# Refining a nanobody against GDP-mannose pyrophosphatase

The starting design was a 124-residue nanobody modelled against strands and loops of a bacterial GDP-mannose pyrophosphatase. Every structure and binding effect described here was computed, not measured.

Target: MNKAIVNHTALIRKGRVFDFYAENVTLPNGVTMDMEVIRHPGAAAIVAVLDDGRILLLKQYRHAVGGFIWEIPAGTLDPGEDVDTCAARELTEETGYTAGQIEKLAEILPLPAYSDERIYLYLATGLSLAEQNLDEDELLFVHPVALSDALGMVADGTIQDAKTIAGLHLAAARLVKPENVQR

Starting nanobody: DVQLVESGGGLVQPGGSLRLSCAYSGSNVSFLLIDWYRQAPGKERELVAGIQSFPYEPADSTNYADSVKGRFTISRDSAKNTVYLQMNSLKPEDTAVYYCNAILKSDGKPYEYWGQGTQVTVSS

Backbone model:
């Protein structure tokens, strides 16, 4: 009832990862305006924890910010792909590790002001080394980092990536839950 | 072939200073990013400081671990293809092997390299 009415949708550009639209909408308050919207297939991001407690961080090149930034492994869903399958696949492709156990931490909206992208955050444990298989446009280097050190990197501004900040803190909270501590 | 050579380690008293150097060389090698790591005996390797150049920016971007802020300074001399870590007010807790980690553009593509390490010992 209180959703906007989409009067017209025009594809501005079909992107490699997302599509860019101009939409004329009438908002629930009756205001009619043009809005730019990014339609994104969604992504999975993974906090992968080695048996010694280090997590797999990436130095990943991001053209949009012009350099390397620190991120957890992440990637876009393939058409029709289940999100759990995507998380496992992207972890292995980007880091070369397979997980024995993967569990969902959260779903986040990184940029809801203009994108419908949803990122599904996962915690992965029981890691085993396999083979990395990067896409042609992925430029990244894997760095195991103790979880406490990674949280310090968030605090000192070294890590600025939103999904990484969220994932690291949610994973830390999960790993010290009273149920887990009693074991 | 690309080479990455650390130097400048040694034995120093608490409160003293050292300057580490990370020199890179090779055919068509250009700087993208250098980080300094350290590893104390029985501990995991940890990030200490980093320096990265960004397109269209006149100055390099630097970052530091909280444990070294105000005491350590990372800098680059592009004419010498060298990154320095100036370490002042050294403490026994700074004792470690220091490693240079570099992402360098070689033959048009970026690659990651590790140095062999240089020992820093802070002891009375």
């Amino acid at each position: 009832m209180n959703k906007a009415i989409v009067n017209h949708t025009a594809l501005i550009r079909k992107g490699r990862v997302f599509d860019f639209y101009a939409e004329n909408v009438t908002l629930p308050n009756g205001v009619t305006m043009d809005m730019e919207v990014i339609r994104h297939p969604g992504a999975a991001a993974i906090v992968a924890v080695l048996d010694d407690g280090r997590i797999l961080l990436l130095k990943q090149y991001r053209h949009a910010v012009g350099g390397f930034i620190w991120e957890i492994p992440a990637g876009t869903l393939d058409p029709g792909e289940d999100v759990d399958t995507c998380a496992a696949r992207e972890l292995t492709e980007e880091t070369g590790y397979t997980a024995g156990q993967i569990e969902k931490l959260a779903e986040i909206l990184p940029l809801p002001a203009y994108s419908d992208e949803r990122i599904y955050l996962y915690l992965a444990t029981g890691l085993s080394l396999a083979e990395q298989n990067l896409d042609e446009d992925e430029l990244l280097f894997v760095h195991p980092v103790a979880l406490s050190d990674a949280l310090g990197m968030v605090a000192d501004g070294t890590i600025q990536d939103a999904k990484t900040i969220a994932g690291l803190h949610l994973a830390a909270a999960r790993l010290v839950k009273p149920e887990n501590v009693q074991r | 072939d690309v080479q990455l050579v650390e130097s400048g380690g040694g034995l120093v008293q608490p409160g003293g200073s050292l300057r580490l150097s990370c020199a890179y060389s090779g055919s068509n090698v250009s700087f993208l990013l250098i980080d300094w790591y350290r590893q104390a005996p029985g501990k995991e390797r940890e990030l200490v400081a980093g320096i990265q150049s960004f397109p269209y920016e006149p100055a390099d971007s630097t970052n530091y671990a909280d444990s070294v802020k105000g005491r350590f300074t990372i800098s680059r001399d592009s004419a010498k293809n060298t990154v320095y870590l100036q370490m002042n007010s050294l403490k026994p807790e700074d004792t470690a092997v220091y490693y240079c980690n570099a992402i360098l553009k070689s033959d048009g593509k970026p690659y990651e390299y590790w140095g062999q390490g240089t020992q820093v010992t802070v002891s009375s």

Numbering runs sequentially along each chain, without an antibody scheme. In CDR1, L33 touched target F68, and D35 formed a salt bridge with target K59. CDR2 lay along target G66, G67 and F68, while CDR3 reached target K59, F68, L139, F141 and H143. Each design was compared with the template, the best design so far.

## 1. L32F and Y111G

With L32F and Y111G, the nanobody was predicted to bind more tightly and became the template. In CDR1, L32 had lacked a stable partner, whereas F32 rested against target Y61 and F68. CDR3 position 111 only grazed target F141 either way. Aromatic packing was a plausible cause, although the swaps came together.

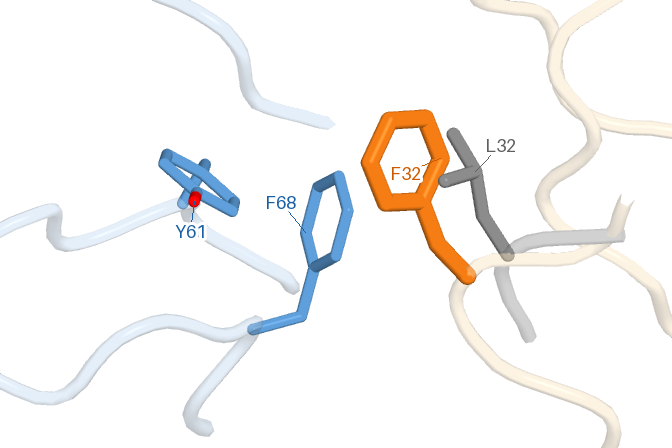
L32F beside target Y61 and F68, with the old side chain gray, the new one orange and target residues blue. Only one of the repeated predictions is pictured each time, with dashes for its possible hydrogen bonds; the description keeps to bonds found in a majority of the models.

## 2. F54Y and Y56F

Pairing F54Y with Y56F in CDR2 gave a poorer predicted binder. F54 had covered target V65, G66 and G67, but the more polar tyrosine kept only G66. Position 56 made no lasting contact in either form. Reduced packing may have mattered, but neither swap was isolated here.

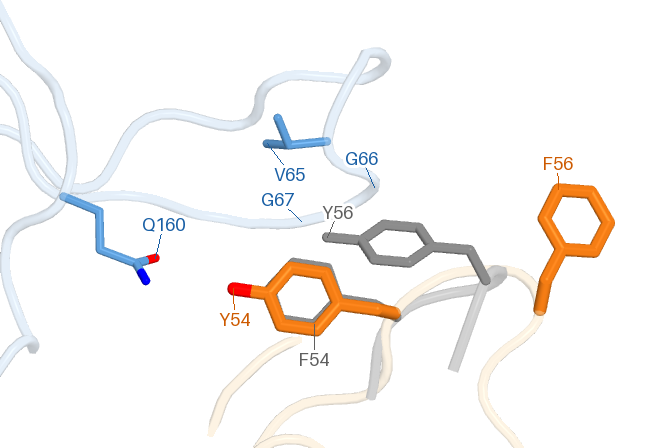
F54Y and Y56F with target V65, G66, G67 and Q160.

## 3. F32T

After F32T, the modelled interface deteriorated sharply. The small, polar threonine still touched target F68 but no longer reached Y61, and framework Y37 lost a hydrogen bond to target K59. This suggested that a large ring spanning the aromatic patch was valuable.

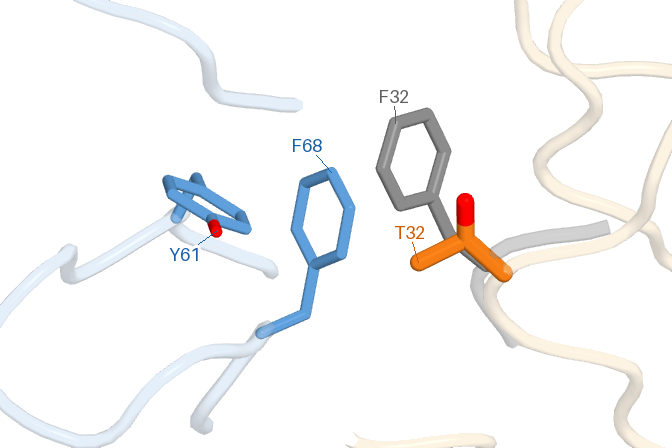
F32T beside target Y61 and F68.

## 4. P110H and G111L

The CDR3 swaps P110H and G111L were predicted to be very harmful. P110 had rested on target L139, but the variant could not be placed reliably. Replacing a rigid proline and a flexible glycine together may have reshaped the loop.

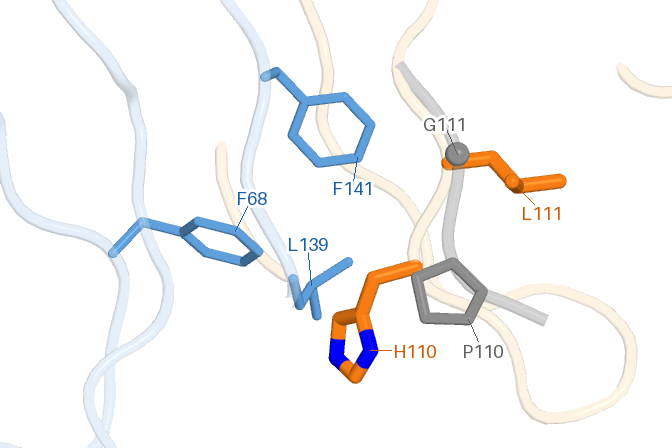
P110H and G111L laid onto the template's pose, with target F68, L139 and F141.

## 5. G111I

G111I left predicted binding about the same. Isoleucine, like glycine, only brushed target F141, and the template kept G111. This tolerance of bulk cast suspicion on P110H in design 4, although leucine and isoleucine differ in shape.

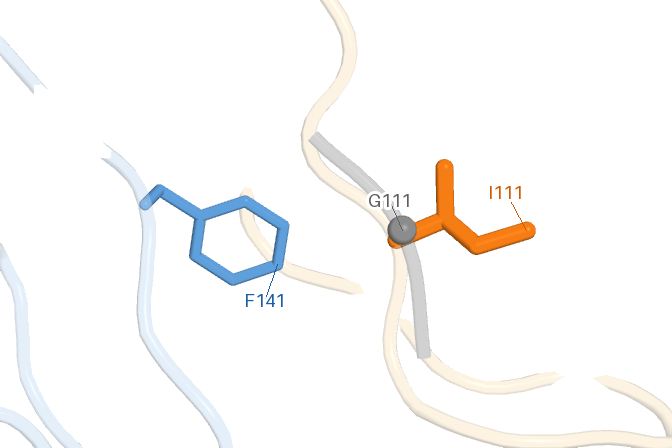
G111I beside target F141.

## 6. E112V

E112V made a far poorer predicted binder. In CDR3, E112 had lain against target F141 and H143 and hydrogen-bonded to the histidine. Valine is shorter and its side chain cannot form that bond, which may explain why no dependable binding position emerged.

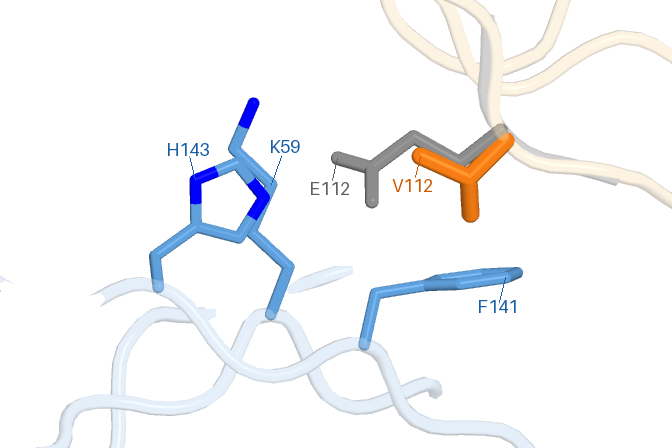
E112V laid onto the template's pose, with target K59, F141 and H143.

## 7. I103R

The I103R design was predicted to bind much more weakly. I103 of CDR3 had nestled against target K59, F68 and F141, whereas the variant's placement was uncertain. A long, positive side chain probably suited neither the aromatic rings nor the neighbouring lysine.

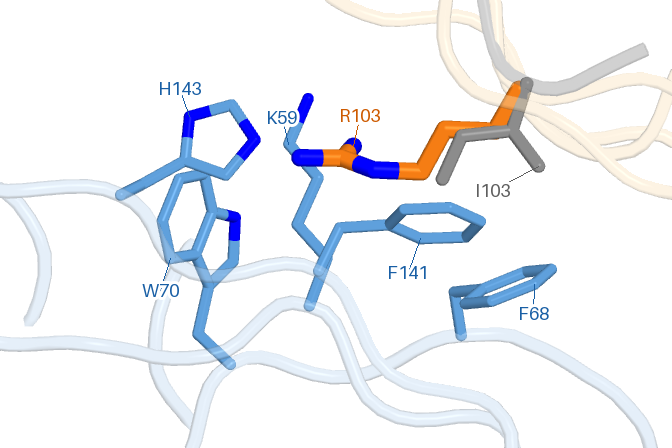
I103R laid onto the template's pose, with target K59, F68, W70, F141 and H143.

## 8. N101W

N101W was predicted to be severely harmful. The small CDR3 asparagine had hydrogen-bonded to target K59, and with tryptophan there was no convincing model of the complex. The bulky ring may have crowded the site.

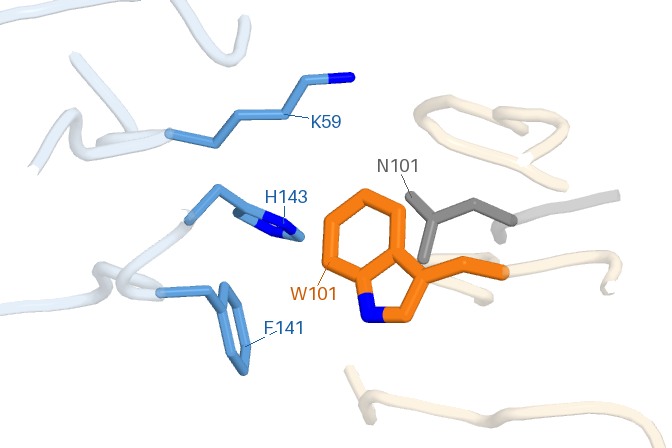
N101W with target K59, F141 and H143.

## 9. S53M and Y56F

With S53M and Y56F in CDR2, the modelled interface deteriorated. S53 had only skimmed target G66, methionine found no regular partner, and position 56 stayed unengaged. These contacts did not explain the decline.

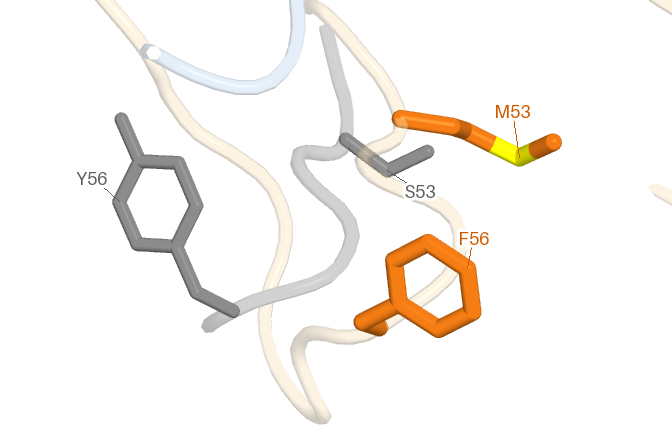
S53M and Y56F, with the old binder laid onto the new pose.

## 10. P55D

P55D produced a better predicted binder and was carried forward. Proline had simply leaned on target G66. Aspartate kept that contact, hydrogen-bonded to target Y61 and made a backbone-to-backbone hydrogen bond with G66, which binder Y56 now touched too. Unlike proline, aspartate offers a backbone NH and a polar side chain, which probably helped CDR2 pair with this stretch.

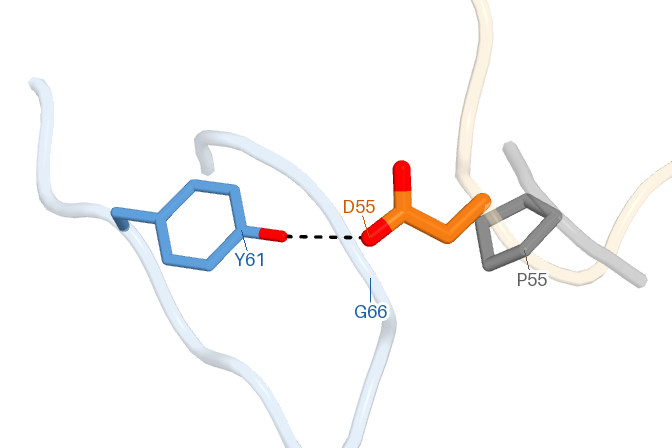
P55D beside target Y61 and G66.

## 11. Y56R

Y56R was predicted to be harmless but no improvement, so Y56 stayed. In the new template, tyrosine had hydrogen-bonded to target H63 and lain against V65 and G66. Arginine lost these contacts, while binder N63 gained a hydrogen bond to target T158. Either that compensated or the tyrosine contributed little.

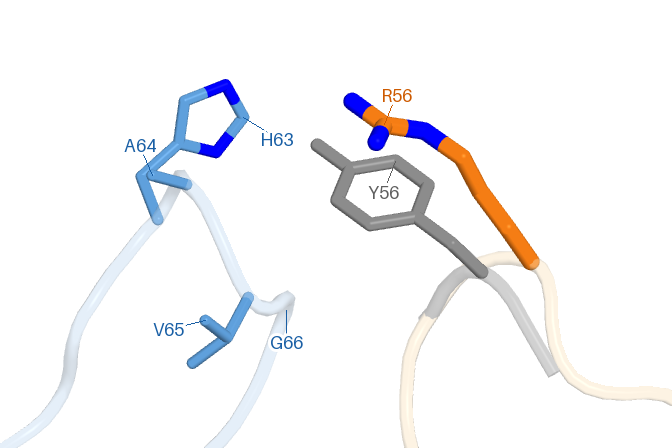
Y56R with target H63, A64, V65 and G66.

## 12. I103M

I103M gave a much poorer predicted binder. Methionine met the same target residues as isoleucine, K59, F68 and F141, although binder F32 lost touch with target Y61. Considered alongside I103R, this suggested that the site favored isoleucine's branched shape as well as its hydrophobicity.

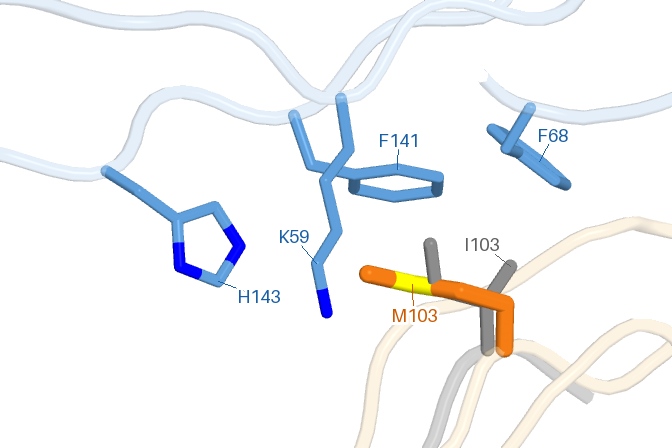
I103M with target K59, F68, F141 and H143.

## 13. F54Y

On its own, F54Y made little difference to predicted binding and was not kept. Tyrosine retained target V65 and G67, trading contact with G66 for a hydrogen bond to the F68 backbone. This hinted at Y56F as the liability in design 2, though the template had since changed.

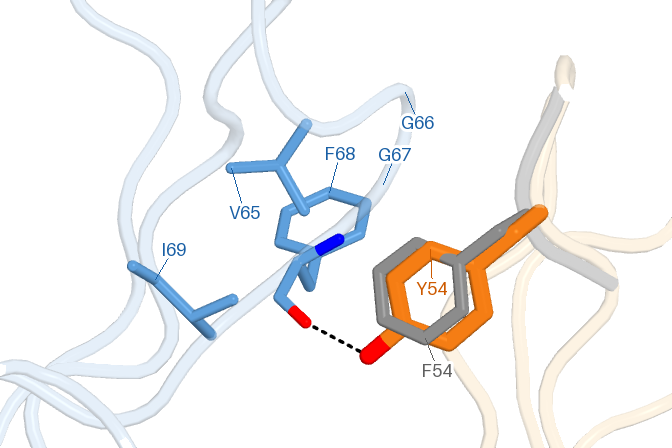
F54Y with target V65, G66, G67, F68 and I69.

## 14. F54P

With F54P, the nanobody was predicted to bind more weakly. Proline kept none of the ring's contacts with target V65, G66 and G67. Glycines leave their backbone exposed, and a flat ring, whether phenylalanine or tyrosine, seemed suited to covering it.

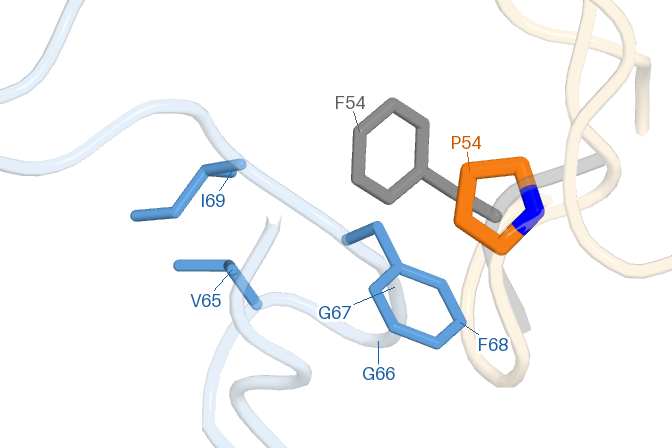
F54P with target V65, G66, G67, F68 and I69.

## 15. D35E

The CDR1 swap D35E was predicted to be neutral, and the template kept D35. The longer acid preserved the salt bridge to target K59, and binder E112 also paired with that lysine. Side-chain length seemed to matter little while the charge remained.

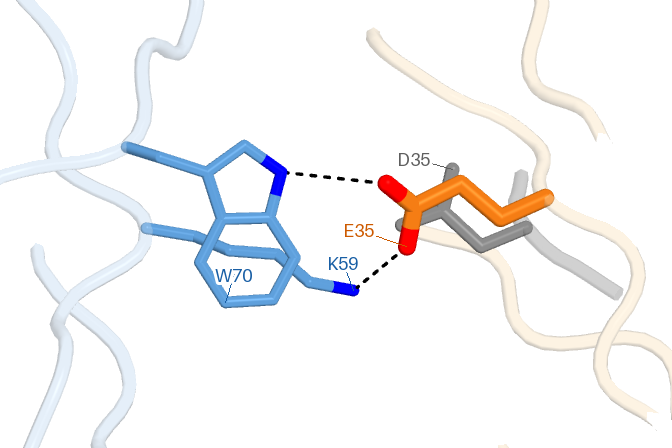
D35E beside target K59 and W70.

## 16. N101G

Predicted binding held steady with N101G, which was not adopted. Glycine gave up the hydrogen bond to target K59, but binder E112 gained a salt bridge there, perhaps compensating. Bulk, more than a missing bond, was therefore the likelier problem with N101W.

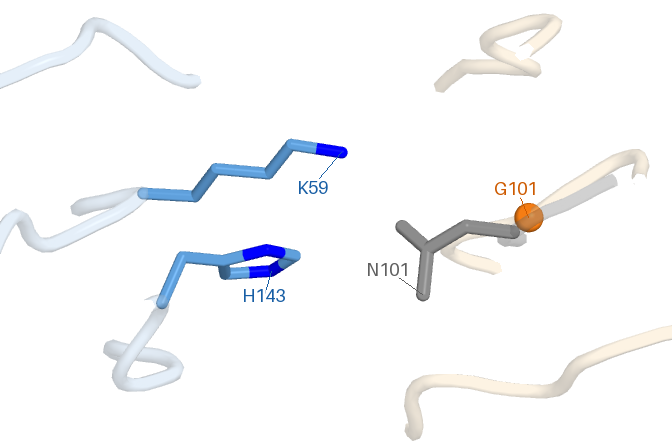
N101G beside target K59 and H143.

## 17. L33R and I103V

When L33R was combined with I103V, the modelled interface deteriorated badly. In the template, L33 touched target K59, and I103 touched target K59, F68 and F141. The variant had no trustworthy placement. Arginine may have repelled the lysine, or the shorter valine may have left a gap.

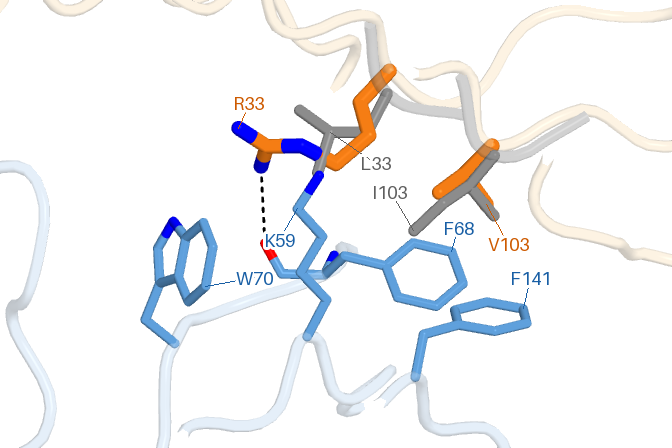
L33R and I103V with target K59, F68, W70 and F141.

## 18. I34V

I34V was predicted to be helpful and entered the template. Neither residue at this CDR1 position made lasting contact with the target, so contacts did not explain the gain. The smaller side chain may have adjusted packing within the nanobody.

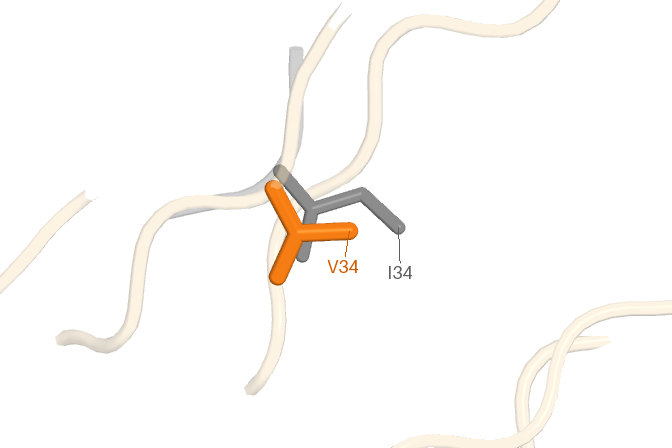
I34V, with no target residue close enough to be drawn.

## What this target wants from a binder

Design 18 was the best overall. Carrying L32F, I34V, P55D and Y111G, it was a far better predicted binder than the start, with a confidently modelled interface.

Final nanobody: DVQLVESGGGLVQPGGSLRLSCAYSGSNVSFFLVDWYRQAPGKERELVAGIQSFDYEPADSTNYADSVKGRFTISRDSAKNTVYLQMNSLKPEDTAVYYCNAILKSDGKPGEYWGQGTQVTVSS

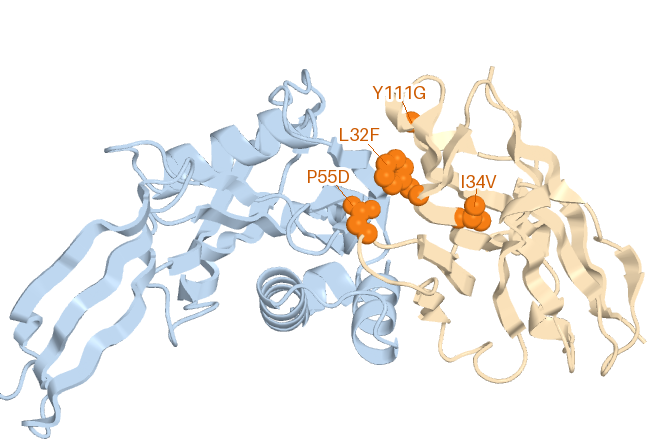
The final complex, with the target pale blue, the binder pale orange and side chains that differ from the start as orange spheres.

The predictions favor well-fitted hydrophobic side chains on the target's aromatic surface: binder F32 against target Y61 and F68, and binder I103 against target F68 and F141. In CDR2, they favor an aromatic ring at 54 over the target's glycines, and aspartate at 55 to hydrogen-bond with target Y61 and G66. They also support keeping an acid at binder 35 for target K59, glutamate at 112 for target H143, valine at 34 and, less certainly, proline at 110 for target L139.

Binder position 111 accepted glycine or isoleucine, and 101 accepted asparagine or glycine. The predictions argue against great bulk at 101, removing the rings at 32 or 54, valine at 112, and replacing I103, even with hydrophobic methionine.